# Nanobody substitutions against a Vibrio secretion activator protein

The target is a secretion activator protein from Vibrio, possibly a single domain of it.

Target sequence: MNHYDDFFEIIFDRLMESEFNFNNSPQERKHWTGGAVGRGELKGSKYGISAMSYPDQDIINLTKEQAMEIYYYDFYSPFKDEFSIPQCVMFQFLDSVIEHGIHNSVVFLQNALKVKPDGILGSVTIGAMKDAIPHEFVLHFIAERLDFISNYSSGKIHSQKWQERTSRNVKYAVADLKNI

Starting nanobody, numbered sequentially along the chain: QVQLQESGGGLVQPGGSLRLSCAASGLTLSFYYMGWFRQAPGKEREFVAMISRRGLTTDYADSVKGRFTISRDNGKNTVYLQMDSLKPEDTAVYYCAANIDIEFDWTNPDEYSSWGQGTQVTVSS

Co-folded model of the target and the binder:
């Protein structure tokens, strides 16, 4: 039974194009339920859902539908309803959250809005999002994210997968701007 | 802006119990990992306990494991630390802390973005 809005379903399908296959590489602290290599149980990640964040989740058997529920209730709905992140940037924001975490992604929003980049979605930031010109906001967000990657994750920026994801995301920005 | 406020500290005899509360304004705690830290005079702030956003993960310092219990009530926007079997070495100022990220070193105080002002716990014979 579909109880999500149509835009979330579009967003989720886009997010899953990144092929978040099951991965339990033991060198990654996020694959361990205790949040450090060798601590707790090695359960891995799948669909961008990590053992560190969801230690009671049966990661290897996680279905796409279960992942969709997690993304909706723990990410999309709160960011839409509590923090007023607008539709024009929502996909770009969530794609960033999965890769870089919430704090860094909020900083990208704030730099794109030219407000204090303190990582806090407070009234100043929410007000700035309401006043933002959508195409400027979205393009600046993507630029801030790319700047971060080039400065702190240089090996990633050279990967073919990352380049394809970036290109695809820019095309999705065009689609989301048409739907405002 | 974000404000965290601890309460429930006080003077207690060894073997006694206290329940600390951390209430928030300006943020919705259900989106945050919450930690308790403590600082004794002349010592660095040390990790006590952590609880994840929905309470599915908890972690404790070895010195308090089995005696302290962290919990949260997201409906009341509050986090708790139940402290049982208190010892003189538990005497400290106790702080609650919050971090919006979900993949971080929760035992490292430098990774938390918001802090309370602290509440004094004194365990004396």
């Amino acid at each position: 039974m579909n109880h999500y809005d149509d835009f979330f379903e579009i967003i989720f399908d886009r997010l899953m194009e990144s092929e978040f296959n099951f991965n339990n590489s033991p060198q990654e602290r996020k694959h361990w339920t205790g949040g450090a290599v060798g601590r707790g149980e090695l359960k891995g990640s799948k669909y961008g859902i990590s053992a560190m964040s969801y230690p009671d989740q049966d990661i290897i058997n996680l279905t796409k539908e279960q992942a969709m529920e997690i993304y909706y209730y723990d990410f999309y709905s709160p960011f839409k309803d509590e923090f007023s992140i607008p539709q024009c940037v929502m996909f770009q924001f969530l794609d960033s959250v999965i890769e870089h975490g919430i704090h860094n992604s909020v900083v990208f929003l704030q730099n794109a809005l030219k407000v204090k980049p303190d990582g806090i979605l407070g009234s100043v930031t929410i007000g700035a999002m309401k006043d933002a010109i959508p195409h400027e906001f979205v393009l600046h967000f993507i630029a801030e994210r790319l700047d971060f990657i080039s400065n702190y994750s240089s090996g990633k920026i050279h990967s073919q997968k990352w380049q394809e994801r970036t290109s695809r995301n820019v095309k999705y920005a065009v689609a989301d701007l048409k739907n405002i | 802006q974000v404000q965290l406020q601890e309460s429930g500290g006080g003077l207690v005899q060894p073997g006694g119990s206290l329940r600390l509360s951390c209430a928030a304004s300006g943020l919705t705690l259900s989106f945050y990992y919450m930690g308790w830290f403590r600082q004794a005079p002349g010592k660095e702030r040390e990790f006590v306990a952590m609880i994840s956003r929905r309470g599915l993960t908890t972690d404790y310092a070895d010195s308090v494991k089995g005696r302290f219990t962290i919990s949260r009530d997201n409906g009341k926007n509050t986090v708790y630390l139940q402290m049982d079997s208190l010892k003189p070495e538990d005497t400290a100022v106790y702080y609650c802390a919050a971090n919006i990220d979900i993949e971080f070193d929760w035992t490292n105080p430098d990774e938390y973005s918001s802090w309370g002002q602290g509440t004094q716990v004194t365990v004396s014979s």

Every structure and binding effect described here is predicted by computation rather than measured.

## The start of CDR3 and the CDR2 loop

The first design makes the substitution I100R in the nanobody, and predicted affinity decreases sharply. The original isoleucine rests against target I102 and H103, while the arginine design cannot be placed reliably. A long, charged side chain probably suits this largely nonpolar patch poorly.

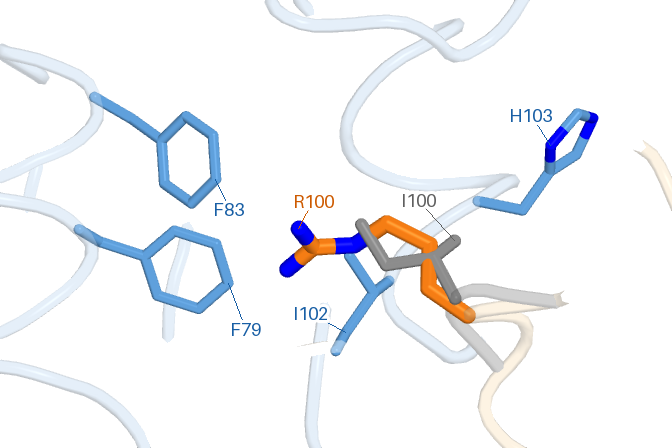
I100R on the starting pose near target F79, F83, I102 and H103, with the old side chain gray, the new one orange and target residues blue. Each close-up shows one of several predicted models, with close polar atoms joined by dashes; the text follows the consensus of the predictions, so the two can differ.

With L56H in CDR2, the prediction is essentially unchanged. Leucine only grazes target P55 and D56, and histidine only grazes target D56, so the position seems peripheral. Elsewhere, the salt bridge to target R39 passes from binder D59 to D105, and binder E103 leaves target K30. The substitution is not kept.

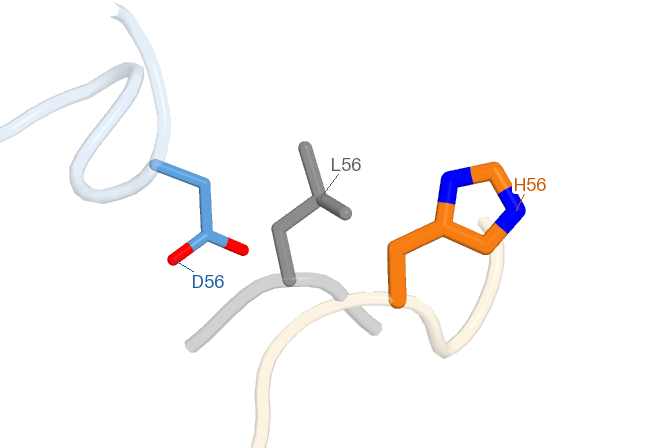
L56H beside target D56.

R53S comes out behind in the prediction. The binder's arginine hydrogen-bonds to the backbone of target D74, and with serine the binding arrangement becomes uncertain. Serine is likely too short to reach that partner. The starting nanobody remains the current lead.

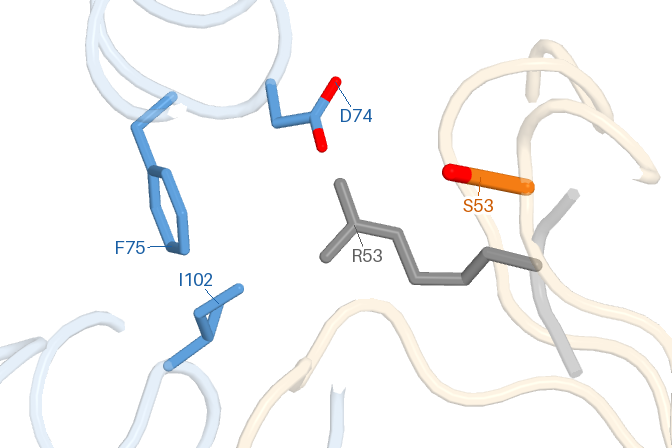
R53S with target D74, F75 and I102.

## The middle of CDR3

The binder substitution I102Q is predicted to stabilize the complex. Isoleucine simply lies against target S53, whereas glutamine keeps that contact and adds a hydrogen bond to it. An amide plausibly suits this polar neighbor better, even though binder D101 loses its packing against target H103 and binder W106 leaves target G35. This design becomes the current lead.

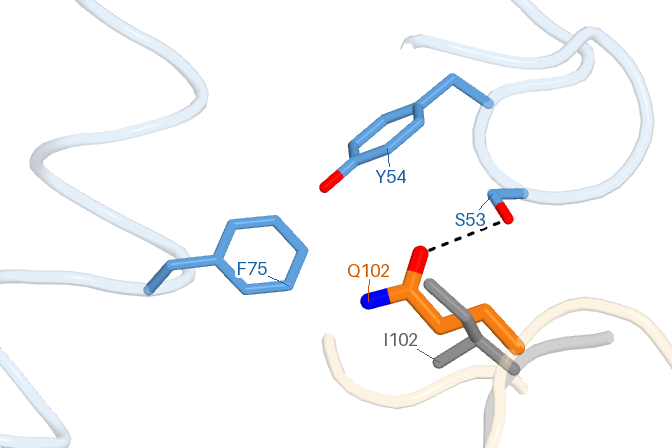
I102Q with target S53, Y54 and F75.

At the same position, Q102R scores below the current lead. Arginine touches target S53 and F75, and binder W106 regains target G35, but the hydrogen bond to target S53 disappears. The added contact apparently does not make up for replacing a neutral bonding partner with a larger, charged one, so glutamine stays.

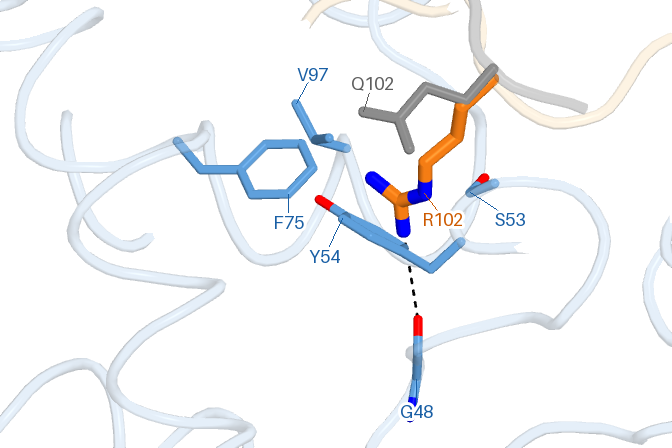
Q102R among target G48, S53, Y54, F75 and V97.

For W106D, the predicted effect is strongly negative. The tryptophan lies on target G34, and the aspartate design has no dependable modelled pose. Glycine leaves the backbone exposed, offering a flat surface that a broad ring can probably cover much better than a small carboxylate.

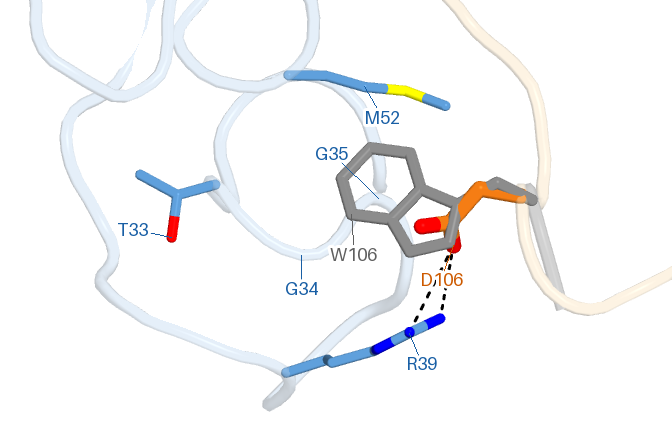
W106D near target T33, G34, G35, R39 and M52.

D101T falls far behind in the prediction. The aspartate hydrogen-bonds to the backbone of target I102 and H103, but with threonine no convincing complex emerges. A carboxylate is well suited to accepting bonds from consecutive backbone NH groups, an arrangement that a single hydroxyl is unlikely to reproduce.

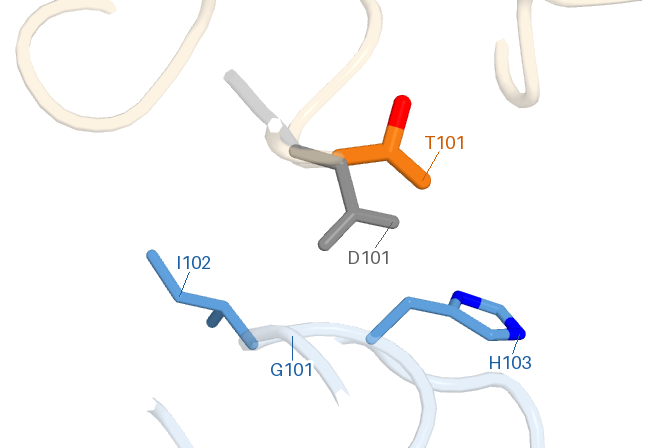
D101T on the earlier design's pose, beside target G101, I102 and H103.

Predicted affinity decreases with E103N. Glutamate lies against target K30 and M52 and hydrogen-bonds to target S50, while asparagine leaves the docking uncertain. The substitution both shortens the side chain and removes its charge, so this design alone cannot separate the two effects. The current lead still carries only I102Q.

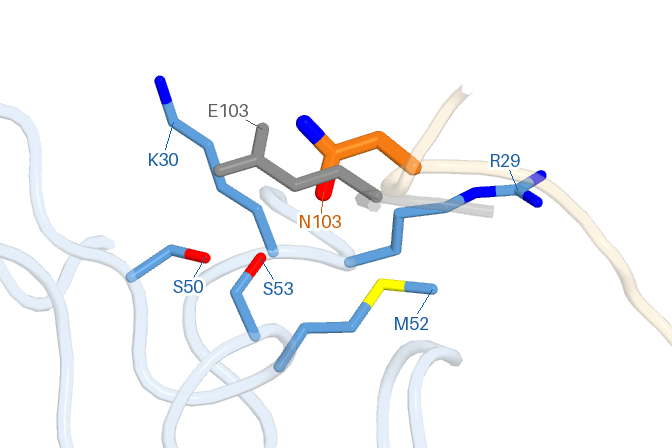
E103N with target R29, K30, S50, M52 and S53.

## CDR1 and the target surface facing it

F31I comes out ahead in the prediction. Phenylalanine contacts target P78 and F83, whereas isoleucine contacts target F79 and F83. Binder L27 also gains contact with target I120, binder S30 hydrogen-bonds to target E82, and binder E103 packs against target S50. A smaller hydrophobic side chain may let the loop settle more closely. F31I joins I102Q in the current lead.

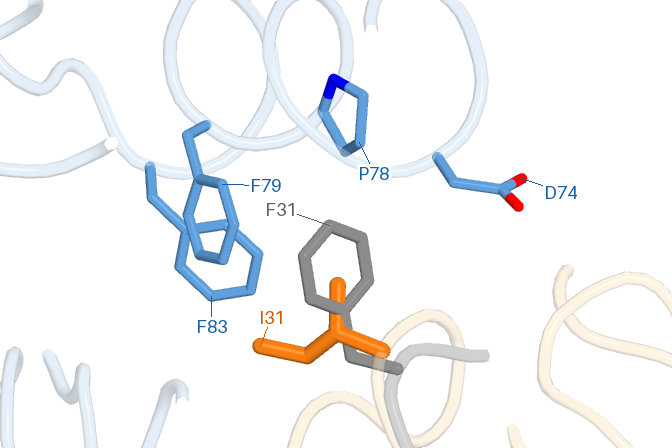
F31I with target D74, P78, F79 and F83.

Next door, Y32F is predicted to destabilize the complex severely. Tyrosine only brushes target G119 and I120, and phenylalanine makes no lasting contact. Binder E103 also loses its packing against target S50. These small changes do not explain so large an effect, although the missing hydroxyl may help position the loop.

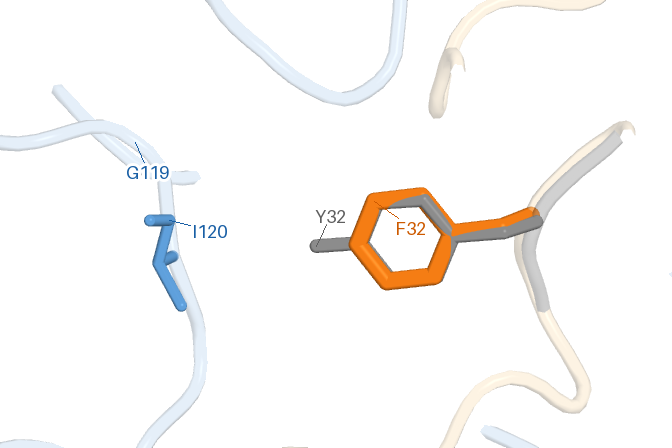
Y32F near target G119 and I120.

T28S scores level with the current lead. Both residues touch target F83, and serine adds a hydrogen bond to target E82. That bond brings no evident benefit, perhaps because it must compete with water. Threonine is retained.

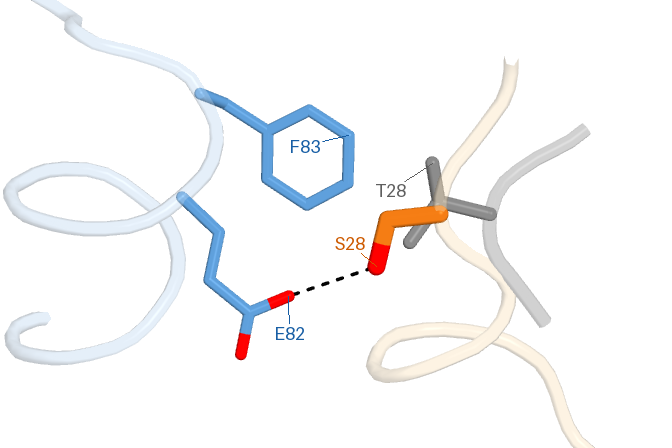
T28S beside target E82 and F83.

With Y33K, predicted affinity increases. Tyrosine hydrogen-bonds to the backbone of target S53, while lysine only skims target M52 and S53, so the direct contacts do not explain the gain. Elsewhere, binder R53 gains packing against target D74, binder E103 shifts its packing from target S50 to M52, and binder D101 leaves target G101. Removing the ring may let these neighbors settle differently. The current lead is now F31I/Y33K/I102Q.

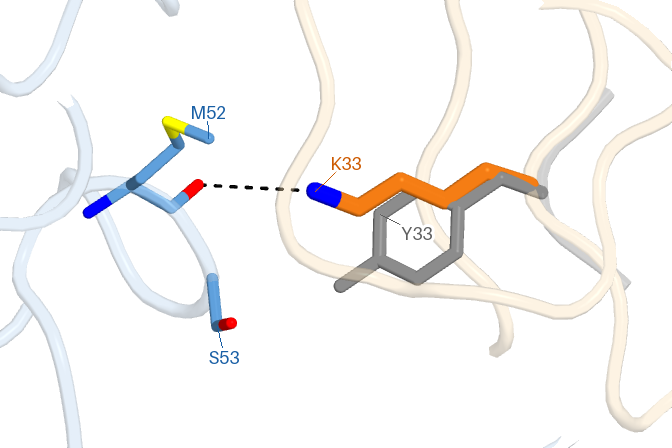
Y33K with target M52 and S53.

The predicted effect of I31W is negative. In the current lead, isoleucine rests on target F83 alone. Tryptophan reaches target P78, F79, F83 and I102 and hydrogen-bonds to target E82, while binder D101 and E103 also gain contacts. However, binder T28 leaves target F83, binder S30 loses its bond to target E82, and binder R53 loses its packing against target D74. As with phenylalanine, a bulky ring seems to gain its own contacts at its neighbors' expense.

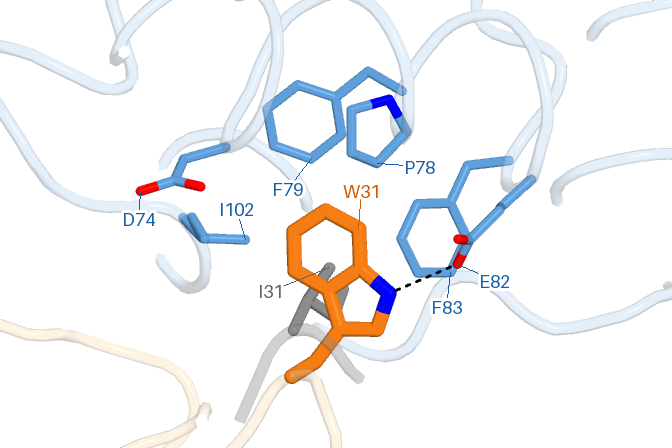
I31W among target D74, P78, F79, E82, F83 and I102.

## Polar contacts across the three loops

In CDR2, T57I scores below the current lead. Threonine rests on target P55 and hydrogen-bonds to target D56, whereas isoleucine keeps only the proline contact. Binder R53 also loses its packing against target D74. The hydroxyl likely matters beside the target's aspartate, and threonine stays.

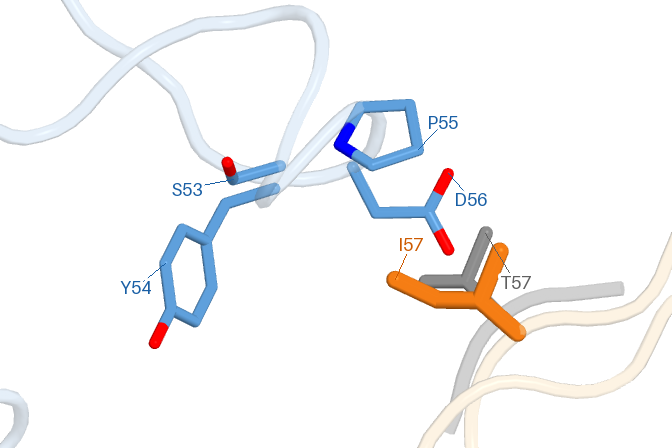
T57I alongside target S53, Y54, P55 and D56.

T28N is predicted to destabilize the complex. Asparagine keeps threonine's contact with target F83 and adds a hydrogen bond to target E82. Serine does the same without a penalty, so the contacts do not account for the result. The larger amide may simply fit less comfortably.

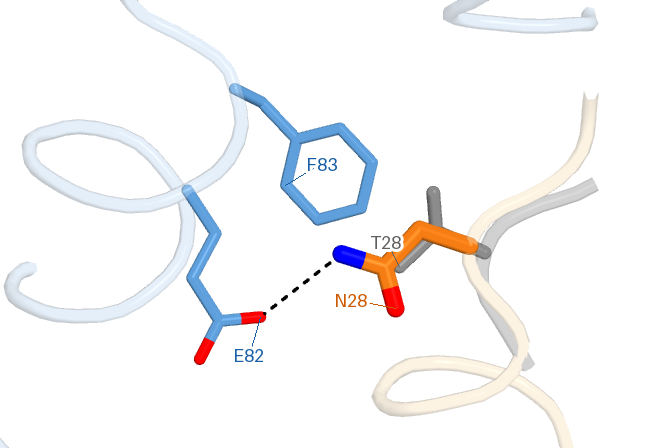
T28N next to target E82 and F83.

E103D comes out behind in the prediction. Aspartate keeps the hydrogen bond to target S50 and the contact with target M52. It adds bonds to target S53 and, through its own backbone, to target R29, but loses contact with target K30. Since asparagine and aspartate both fall behind, glutamate's length appears important, and charge alone is not enough.

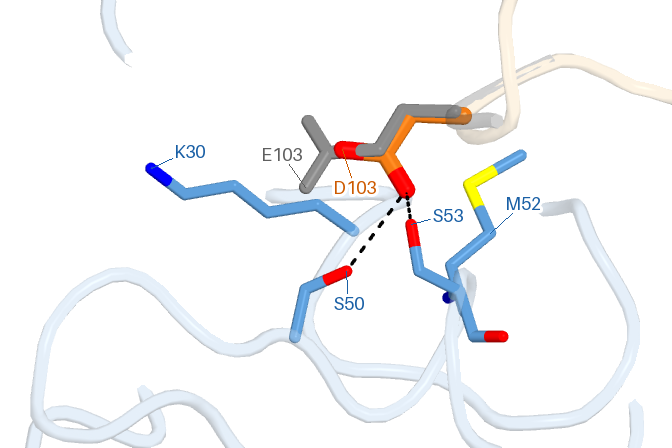
E103D with target K30, S50, M52 and S53.

For D105G, predicted affinity decreases steeply. In the current lead, this aspartate forms a salt bridge with target R39, and the glycine design finds no well-defined placement. Glycine removes the charge pair and may also make CDR3 more flexible.

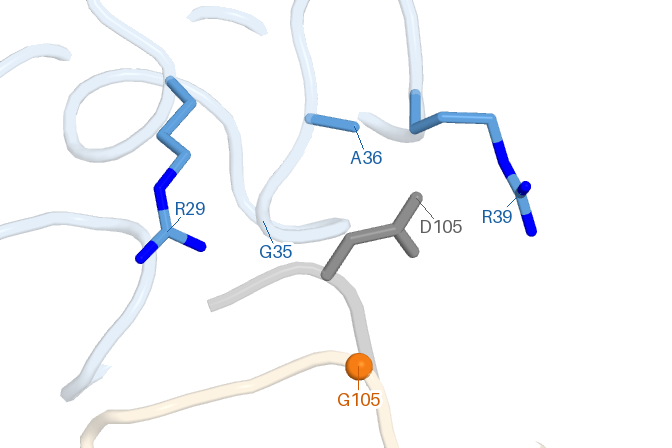
D105G near target R29, G35, A36 and R39.

## The whole interface

The best design overall is F31I/Y33K/I102Q. It scores far above the starting nanobody, and its interface is predicted with confidence.

Final sequence: QVQLQESGGGLVQPGGSLRLSCAASGLTLSIYKMGWFRQAPGKEREFVAMISRRGLTTDYADSVKGRFTISRDNGKNTVYLQMDSLKPEDTAVYYCAANIDQEFDWTNPDEYSSWGQGTQVTVSS

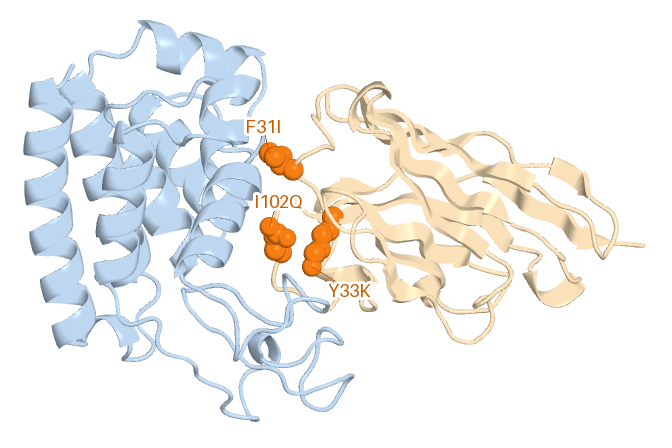
The final complex, with the target pale blue, the nanobody pale orange and the side chains that differ from the start as orange spheres.

The predictions favor a CDR3 that combines nonpolar packing with well-placed acids. Binder I100 covers target I102 and H103, and binder W106 lies across target T33, G34 and G35. Among the binder's acids, D101 engages the backbone of target I102 and H103, E103 reaches target K30, S50 and M52, and D105 pairs with target R39. At binder position 102, glutamine is preferred to isoleucine or arginine, although its bond to target S53 is not among the final model's main contacts.

In CDR1, the predictions favor a compact hydrophobic residue at 31 against target F83, threonine or serine at 28, tyrosine at 32, and lysine over tyrosine at 33. In CDR2, they favor arginine at 53 facing target D74 and threonine at 57 beside target P55 and D56. The salt bridges from binder R54 to target D74 and from binder E111 to target R29 also belong to the final interface, but are untested by substitution.

The changes to avoid, according to the predictions, are arginine at binder 100, aspartate at 106, bulky rings at 31, and shortening or neutralizing the CDR3 acids. Extra contacts alone are a poor guide, since several designs gain them and still score lower.